User: The target is a type II toxin-antitoxin system MqsA family antitoxin from the Telluria group.

Target sequence: MDGKQKPPSSSDSTTSPSSSSPSTLFDARCAYCGEAGLEVRRVTRHFGRNEHLLLIENIPLYHCPHCAADYFSAQTMHEIERIKSQRLTLAVPRSVPIAEFRS

Starting minibinder: QNKAIIYIIELEVNGKIYRMRLIITPGEVFLIVRNIKEISDEILDLRWKIAKKIIKNKFKEKYFRIIIKQ

Predicted structure:
């Protein structure tokens, strides 16, 4: 027996903390319902109207599968704000077909 | 132990009420909403502006009711 007392999951710290993980104590309980299990989701949202319409794709959020609360980090909200302010540089124009509902 | 600070905000715009929460921990801040698919970008912007003010000032009151009139 080559005693390899495996330390538990040696790979869980492969991510060097590029930010401040140690001081975060929000550990997965939803603030609305108290259940654990928040999940990362990616969503698309539209901003503005008509010729100023902007879609932002792949916005990250945490979603509670129990009560459907959605959590946007301040970093995500700042990035949305930045993209909106710099849309001429950051957005890629695309053609969108438009149909009018007939009354 | 460091605990999260939770603010509960009711935002009324033109008679419609939007509830949100802001959670501040030592390392992260979250804006929490429900029914995100029904929220326009104008309301999301307004919620974020309110959240930024709360983050900056760290008010003692944890419950806010904010009314925006046209």
């Amino acid at each position: 027996m080559d005693g390899k007392q495996k330390p538990p999951s040696s790979s869980d710290s492969t991510t060097s903390p590029s930010s401040s993980s140690p001081s975060t104590l929000f550990d997965a309980r939803c603030a609305y319902c108290g259940e654990a299990g928040l999940e990362v989701r990616r969503v698309t949202r539209h901003f503005g109207r008509n010729e100023h319409l902007l879609l932002i794709e792949n916005i990250p959020l945490y979603h509670c599968p129990h009560c459907a609360a959605d959590y946007f980090s301040a970093q995500t909200m700042h990035e949305i704000e930045r993209i909106k302010s710099q849309r001429l540089t950051l957005a890629v124009p695309r053609s969108v077909p438009i149909a009018e509902f007939r009354s | 132990q460091n605990k999260a600070i939770i603010y509960i905000i009711e935002l009324e715009v033109n008679g419609k009420i939007y509830r949100m929460r802001l959670i501040i921990t030592p390392g992260e801040v979250f804006l929490i909403v429900r029914n995100i698919k029904e929220i326009s970008d104008e309301i999301l912007d307004l919620r974020w502006k309110i959240a930024k003010k709360i983050i900056k000032n760290k008010f003692k009151e944890k419950y806010f009711r904010i009314i925006i009139k046209q």

Expert: All structures and binding effects here are computed, and would need experiments to confirm them.

User: Does the R21Y/E42N variant retain less affinity than the starting design?

Expert: Yes, it is predicted to retain less. Binder Tyr21 still lies against target Tyr32, but lacks the arginine's hydrogen bond to the target's Ala31 backbone. Asn42 gives up a salt bridge to target Arg49, and the binder shifts, losing Asp41's bond to target Gly48. The starting design remains the incumbent.

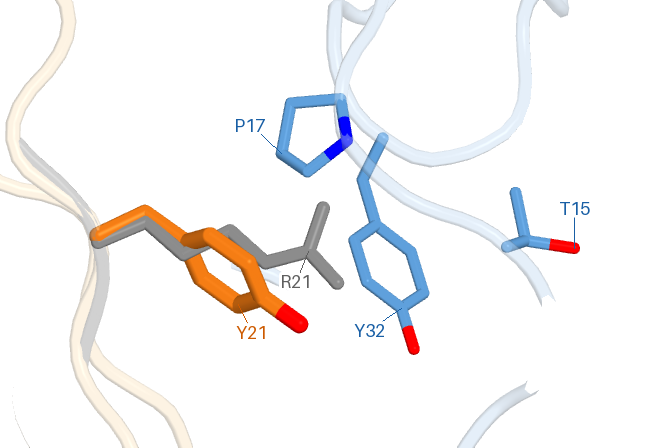
R21Y near target Thr15, Pro17 and Tyr32, with the old side chain gray, the new orange and target residues blue. The close-ups each come from a single predicted structure, whose polar contacts are dashed; the text follows the consensus of the predictions, so the two can differ.

User: Weaker or stronger: the binder with P26K/V33S/K52Y?

Expert: Much weaker in the prediction, with no reliable placement. Binder Val33 had rested on target Phe72, and Lys52 had paired with target Glu81. Serine is more polar and tyrosine uncharged, so either change could contribute.

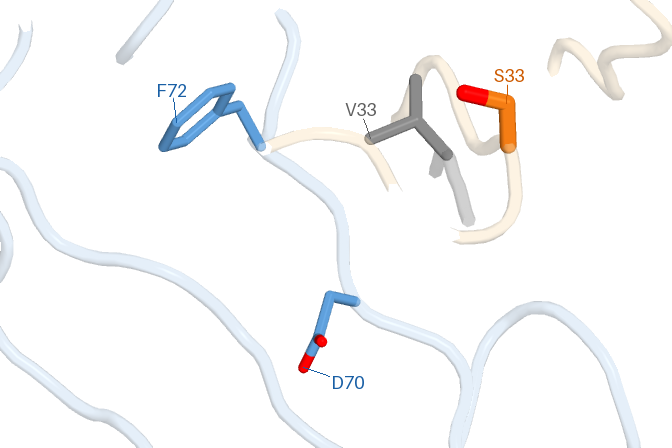
V33S beside target Asp70 and Phe72.

User: Could P26T/D41M weaken the interaction?

Expert: Yes, it likely does. Binder position 26 makes no lasting contact either way. Met41 spreads over target Arg45, His46 and Phe47, but loses the aspartate's hydrogen bond to the Gly48 backbone. Binder Ile36 and Leu44 also stop packing against Arg45, which may offset the new contacts.

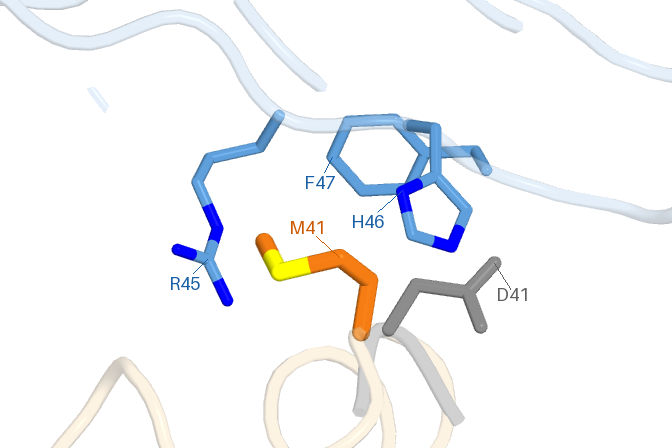
D41M with target Arg45, His46 and Phe47.

User: Does Q1M/R21Y/P26D retain less affinity?

Expert: Yes, the model expects less. Binder Met1 makes no stable contact and Asp26 only grazes target Ser21. Tyr21 again forfeits the bond to target Ala31, suggesting that arginine's hydrogen-bonding tip matters, although R21Y never appears alone.

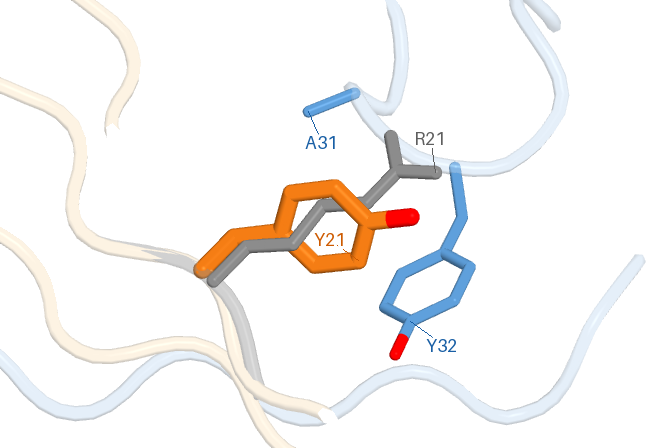
R21Y beside target Ala31 and Tyr32.

User: Weaker or stronger with E42H/L44F/W48N?

Expert: Far weaker, as computed, and no dependable complex emerges. Binder Trp48 had covered target Ala74, Met77 and His78 while hydrogen bonding to Glu81, a surface asparagine is probably too small to span. Leu44's fit against target Arg45 and Met77 and Glu42's salt bridge are also at stake.

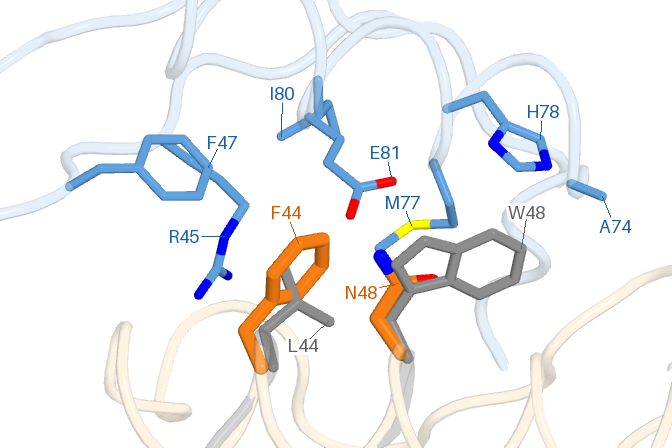
L44F and W48N overlaid near target Arg45, Met77, His78 and Glu81.

User: Could I32V/R34K weaken the interaction?

Expert: Unlikely; it should strengthen it, and this candidate becomes the incumbent. Binder Val32 keeps isoleucine's contacts with target Tyr32 and Tyr71. Lys34 stays against target Tyr32 and Ala69, trading a hydrogen bond to Cys67 for packing, and binder Phe30 gains target Phe26. Slimmer side chains may let this strand settle more closely.

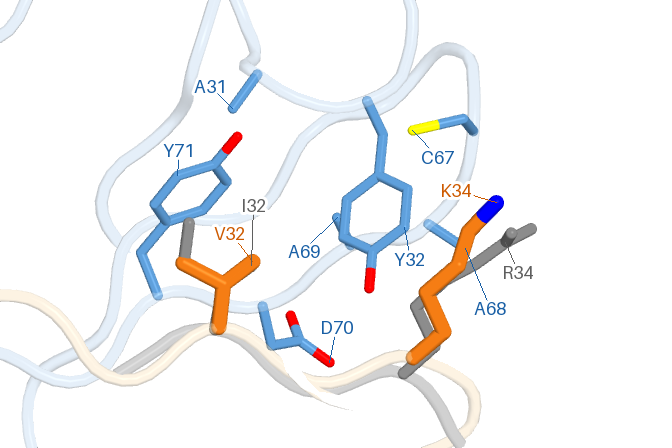
R34K and I32V with target Tyr32, Cys67, Ala69 and Tyr71.

User: Does F30M/E42D/D45E retain less affinity than this new incumbent?

Expert: Yes, far less is predicted. Binder Met30 keeps target Tyr62, Tyr71 and Ser73, but exchanges Phe26 for Phe72. Glu45 preserves the salt bridge to target Lys84, and position 42 is now out of contact with either residue. A flexible chain may be a poor replacement for a ring among the target's aromatics.

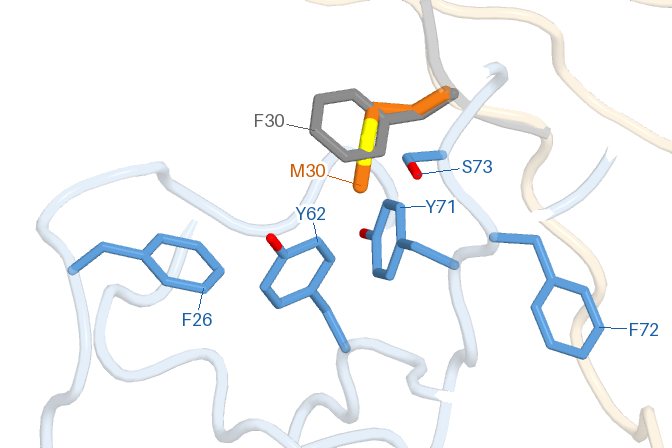
F30M among target Phe26, Tyr62, Tyr71, Phe72 and Ser73.

User: Weaker or stronger: the binder with L31Y/I36Y?

Expert: Much weaker, by prediction. Binder Tyr31 adds packing on target Phe72 and Met77, and Tyr36 reaches target Val43 and Leu61, while binder Leu44 loses Met77. Crowding is possible, but the contacts do not explain so large a drop.

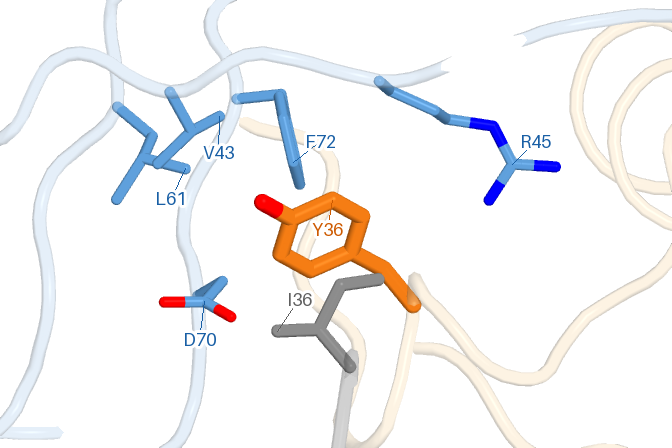
I36Y with target Val43, Arg45, Leu61, Asp70 and Phe72.

User: Could F30M/L44D weaken the interaction?

Expert: Yes, probably severely; the model cannot place it with confidence. The binder again loses the Phe30 ring, and Asp44 puts a charge where leucine lay against target Met77 and Arg45. Burying a carboxylate is usually costly.

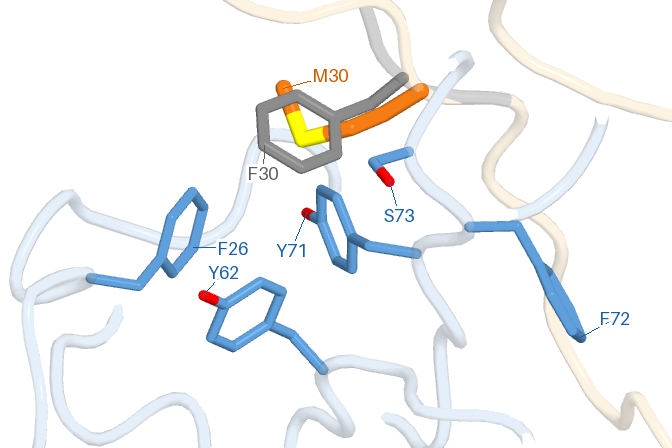
F30M overlaid near target Phe26, Tyr62 and Tyr71.

User: Does K34R/D41N/E42R/L44A retain less affinity?

Expert: Yes, much less is expected, and its position is uncertain. Binder Arg34 was tolerated in the starting design, so suspicion falls more on the helix, where Asp41 had touched target Phe47 and alanine removes most of Leu44's nonpolar bulk.

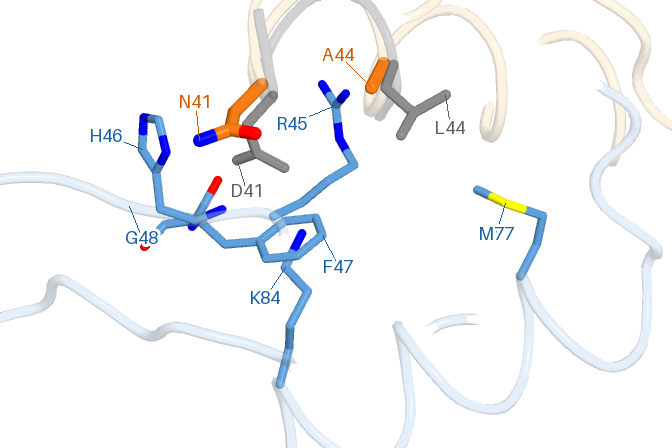
D41N and L44A overlaid near target Arg45, Phe47, Met77 and Lys84.

User: Weaker or stronger with R21K/V33Y/K34M/I36A?

Expert: Far weaker in the model, and the binder moves. Its Lys21 keeps the bond to target Ala31 but leaves Tyr32, which Met34 only brushes. Binder Tyr33 loses the backbone pairing with target Asp70, and Ala36 no longer packs against target Arg45 or Asp70. The strand appears to be peeling away.

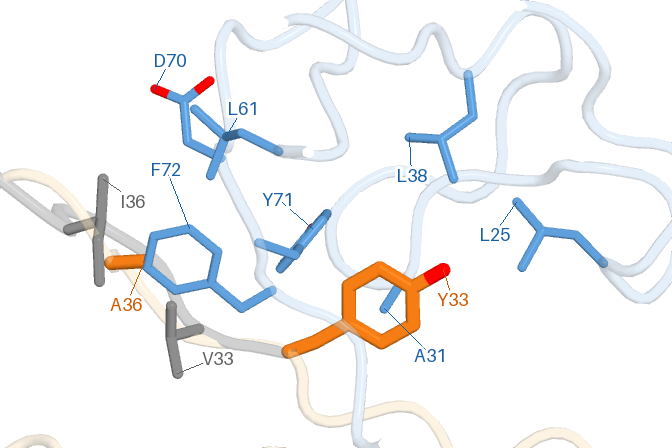
V33Y and I36A with target Leu61, Asp70, Tyr71 and Phe72.

User: Could V33A/N35R/K37N/E42K weaken the interaction?

Expert: Unlikely; it should strengthen it, and all these substitutions carry forward in the new incumbent. Binder Ala33 gives up target Phe72 but keeps its backbone bond to Asp70, while Arg35 extends the pairing to target Ala68. Unlike the lysine before it, Asn37 engages the target, packing against Val43 and Leu61 and hydrogen bonding to Arg45 and Asp70. Binder Ile36 switches its backbone bond from Arg45 to Asp70, and Lys42 stays free. The better anchored loop plausibly explains the gain.

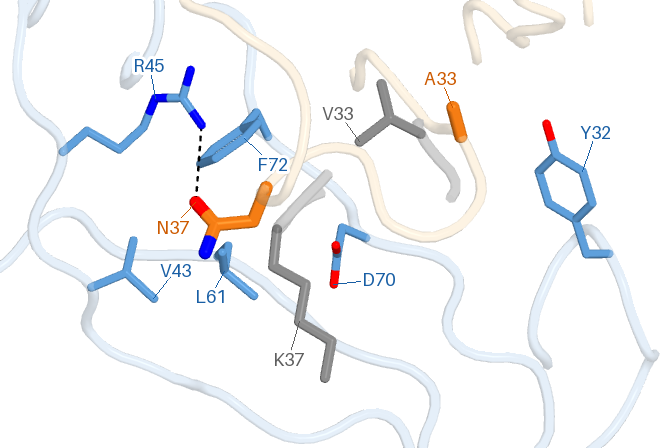
V33A and K37N with target Val43, Arg45, Leu61, Asp70 and Phe72.

User: Does V32Q/A33Y retain less affinity than that incumbent?

Expert: Yes, far less, as computed. Binder Gln32 still meets target Tyr32 and Tyr71, and Tyr33 reaches target Phe72. However, binder Lys34 loses target Cys67 and Arg35 detaches from target Ala68, so the added bulk may lift the strand's end.

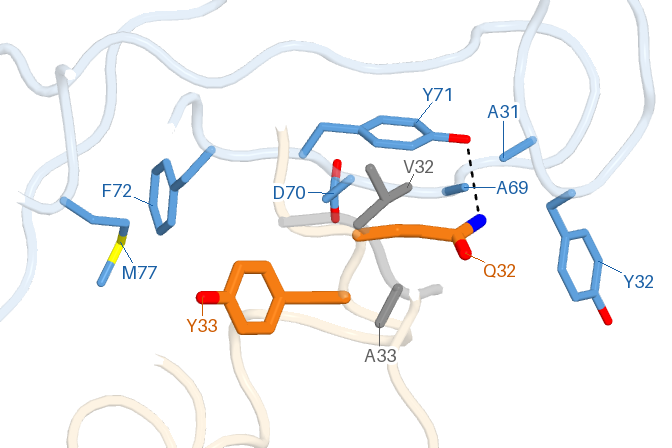
V32Q and A33Y with target Tyr32, Asp70, Tyr71 and Phe72.

User: Weaker or stronger: the binder with F30V/W48N?

Expert: Much weaker is the prediction, with no trustworthy arrangement. Both large binder rings shrink together: Phe30, which now sits against target Leu25, Tyr62, Tyr71 and Ser73, and Trp48, which covers the target's helix.

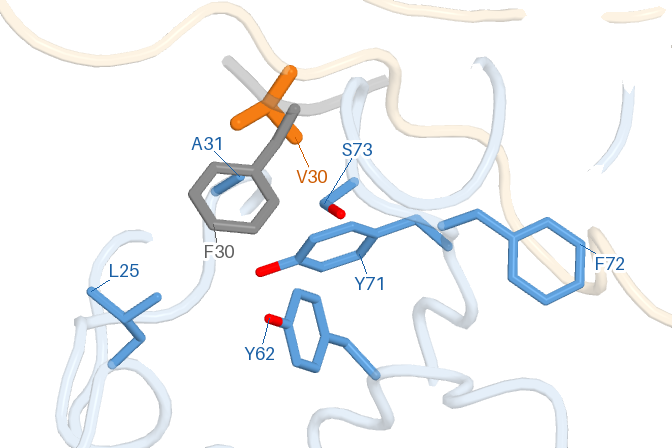
F30V among target Leu25, Tyr62, Tyr71 and Ser73.

User: Could F30Q/D45T weaken the interaction?

Expert: Yes, it likely weakens it greatly, and no convincing complex forms. Binder Asp45 only skims target Lys84 in the incumbent, so polar glutamine in Phe30's largely aromatic surroundings is the likelier cause.

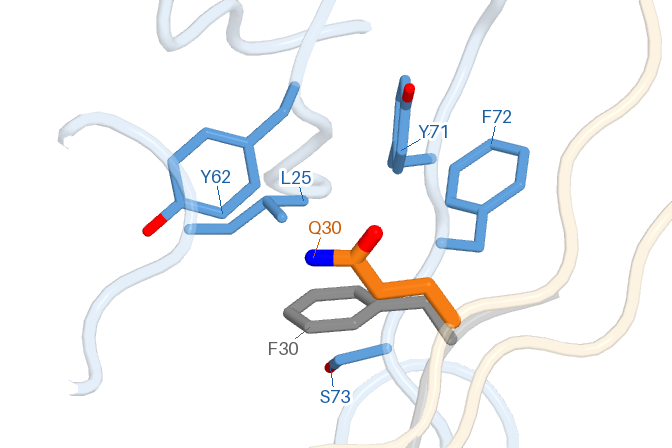
F30Q overlaid near target Leu25, Tyr62 and Tyr71.

User: Does A33P/K34E/I36L retain less affinity?

Expert: Yes, much less is predicted, with the placement unresolved. Proline lacks a backbone NH and tends to disrupt strands, threatening binder position 33's pairing with target Asp70. Glu34 also reverses the charge beside target Tyr32 and Cys67. Leu36's own effect cannot be separated.

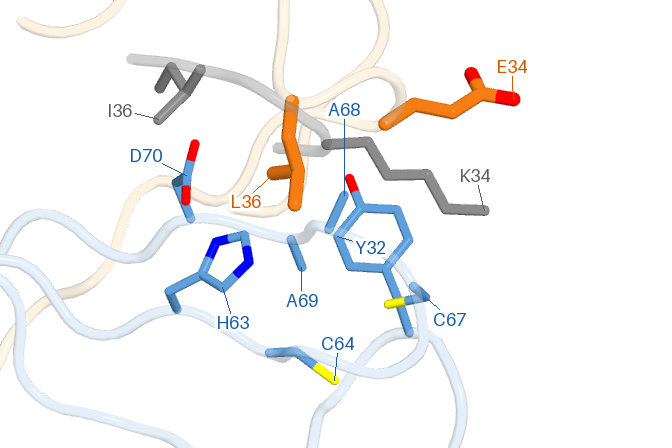
I36L and K34E overlaid near target Tyr32, Cys67 and Asp70.

User: Weaker or stronger with V32I/K34V/R35K/E38K?

Expert: Far weaker, according to the model. Binder Ile32 loses target Tyr32, the short Val34 misses target Cys67, and Lys35 keeps its backbone bond to target Ala68 without the packing. Position 38 hardly meets the target either way. Several small losses may add up.

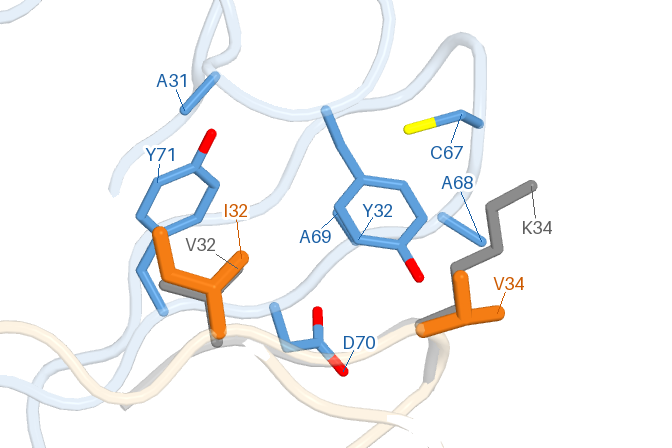
V32I and K34V with target Tyr32, Cys67, Ala68 and Tyr71.

User: Could F30Y/V32A/R35I/K52E weaken the interaction?

Expert: Yes, it likely does so sharply, leaving the binding geometry uncertain. Binder Glu52 would repel target Glu81, which lysine had attracted. Ala32 offers the target's tyrosines less surface, Tyr30 adds a hydroxyl to accommodate, and Ile35 replaces the arginine against target Ala68. No single cause is isolated.

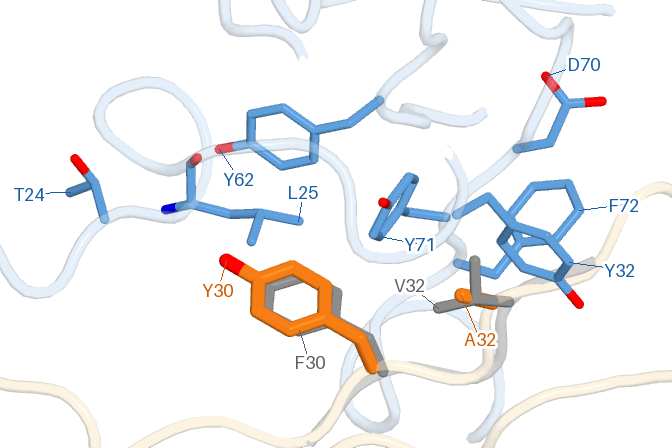
F30Y and V32A overlaid near target Leu25, Tyr32, Tyr62 and Tyr71.

User: Does I36L/I39V/R47M retain less affinity?

Expert: No, it is predicted to hold more, and becomes the incumbent. Binder Leu36 keeps isoleucine's contacts with target Asp70 and Phe72, Val39 keeps the backbone bond to target Arg45, and position 47 stays off the interface. These unchanged contacts do not explain the gain.

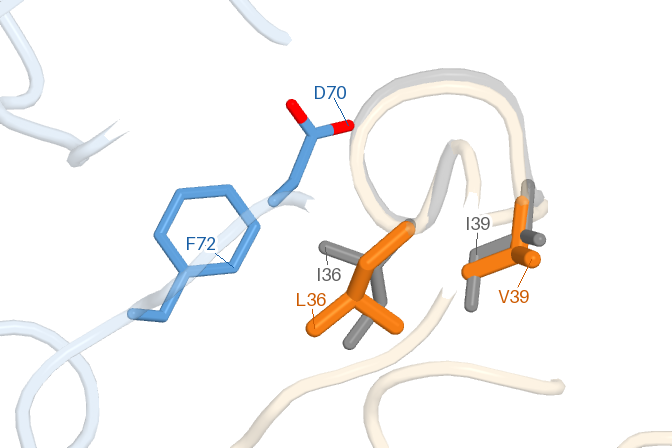
I36L and I39V with target Asp70 and Phe72.

User: Which design is best overall, and what does this target want?

Expert: That last candidate is best, with a confidently modelled interface and much stronger predicted binding than the start. It carries I32V/V33A/R34K/N35R/I36L/K37N/I39V/E42K/R47M.

Final sequence: QNKAIIYIIELEVNGKIYRMRLIITPGEVFLVAKRLNEVSDKILDLMWKIAKKIIKNKFKEKYFRIIIKQ

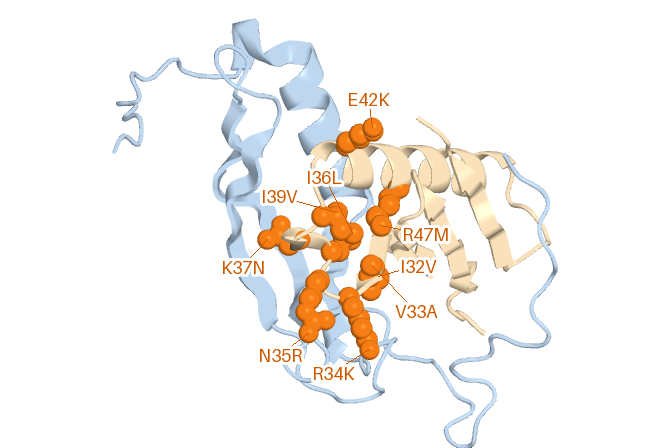
The final complex, with the target pale blue, the binder pale orange and substituted side chains as orange spheres.

The predictions favor a binder strand whose backbone at positions 29, 31, 33 and 35 pairs with target Ala74, Phe72, Asp70 and Ala68. Along it, they prefer Phe30 among the target's aromatics, compact Val32, small Ala33, and long, basic Lys34 and Arg35, with Arg21 reaching target Ala31 from the neighboring strand. In the binder's loop, aliphatic Leu36 and hydrogen-bonding Asn37 suit the surface around target Arg45, Asp70 and Phe72. On the binder's helix, they favor nonpolar Leu44 and broad Trp48 over target Met77, with Asp41 and Lys52 complementing target Lys84 and Glu81.

They disfavor replacing Phe30 or Trp48, tyrosine or proline at binder position 33, bulky rings at 31 and 36, and a tiny or charged residue at 44. Because the substitutions came in groups, each of these preferences is an inference.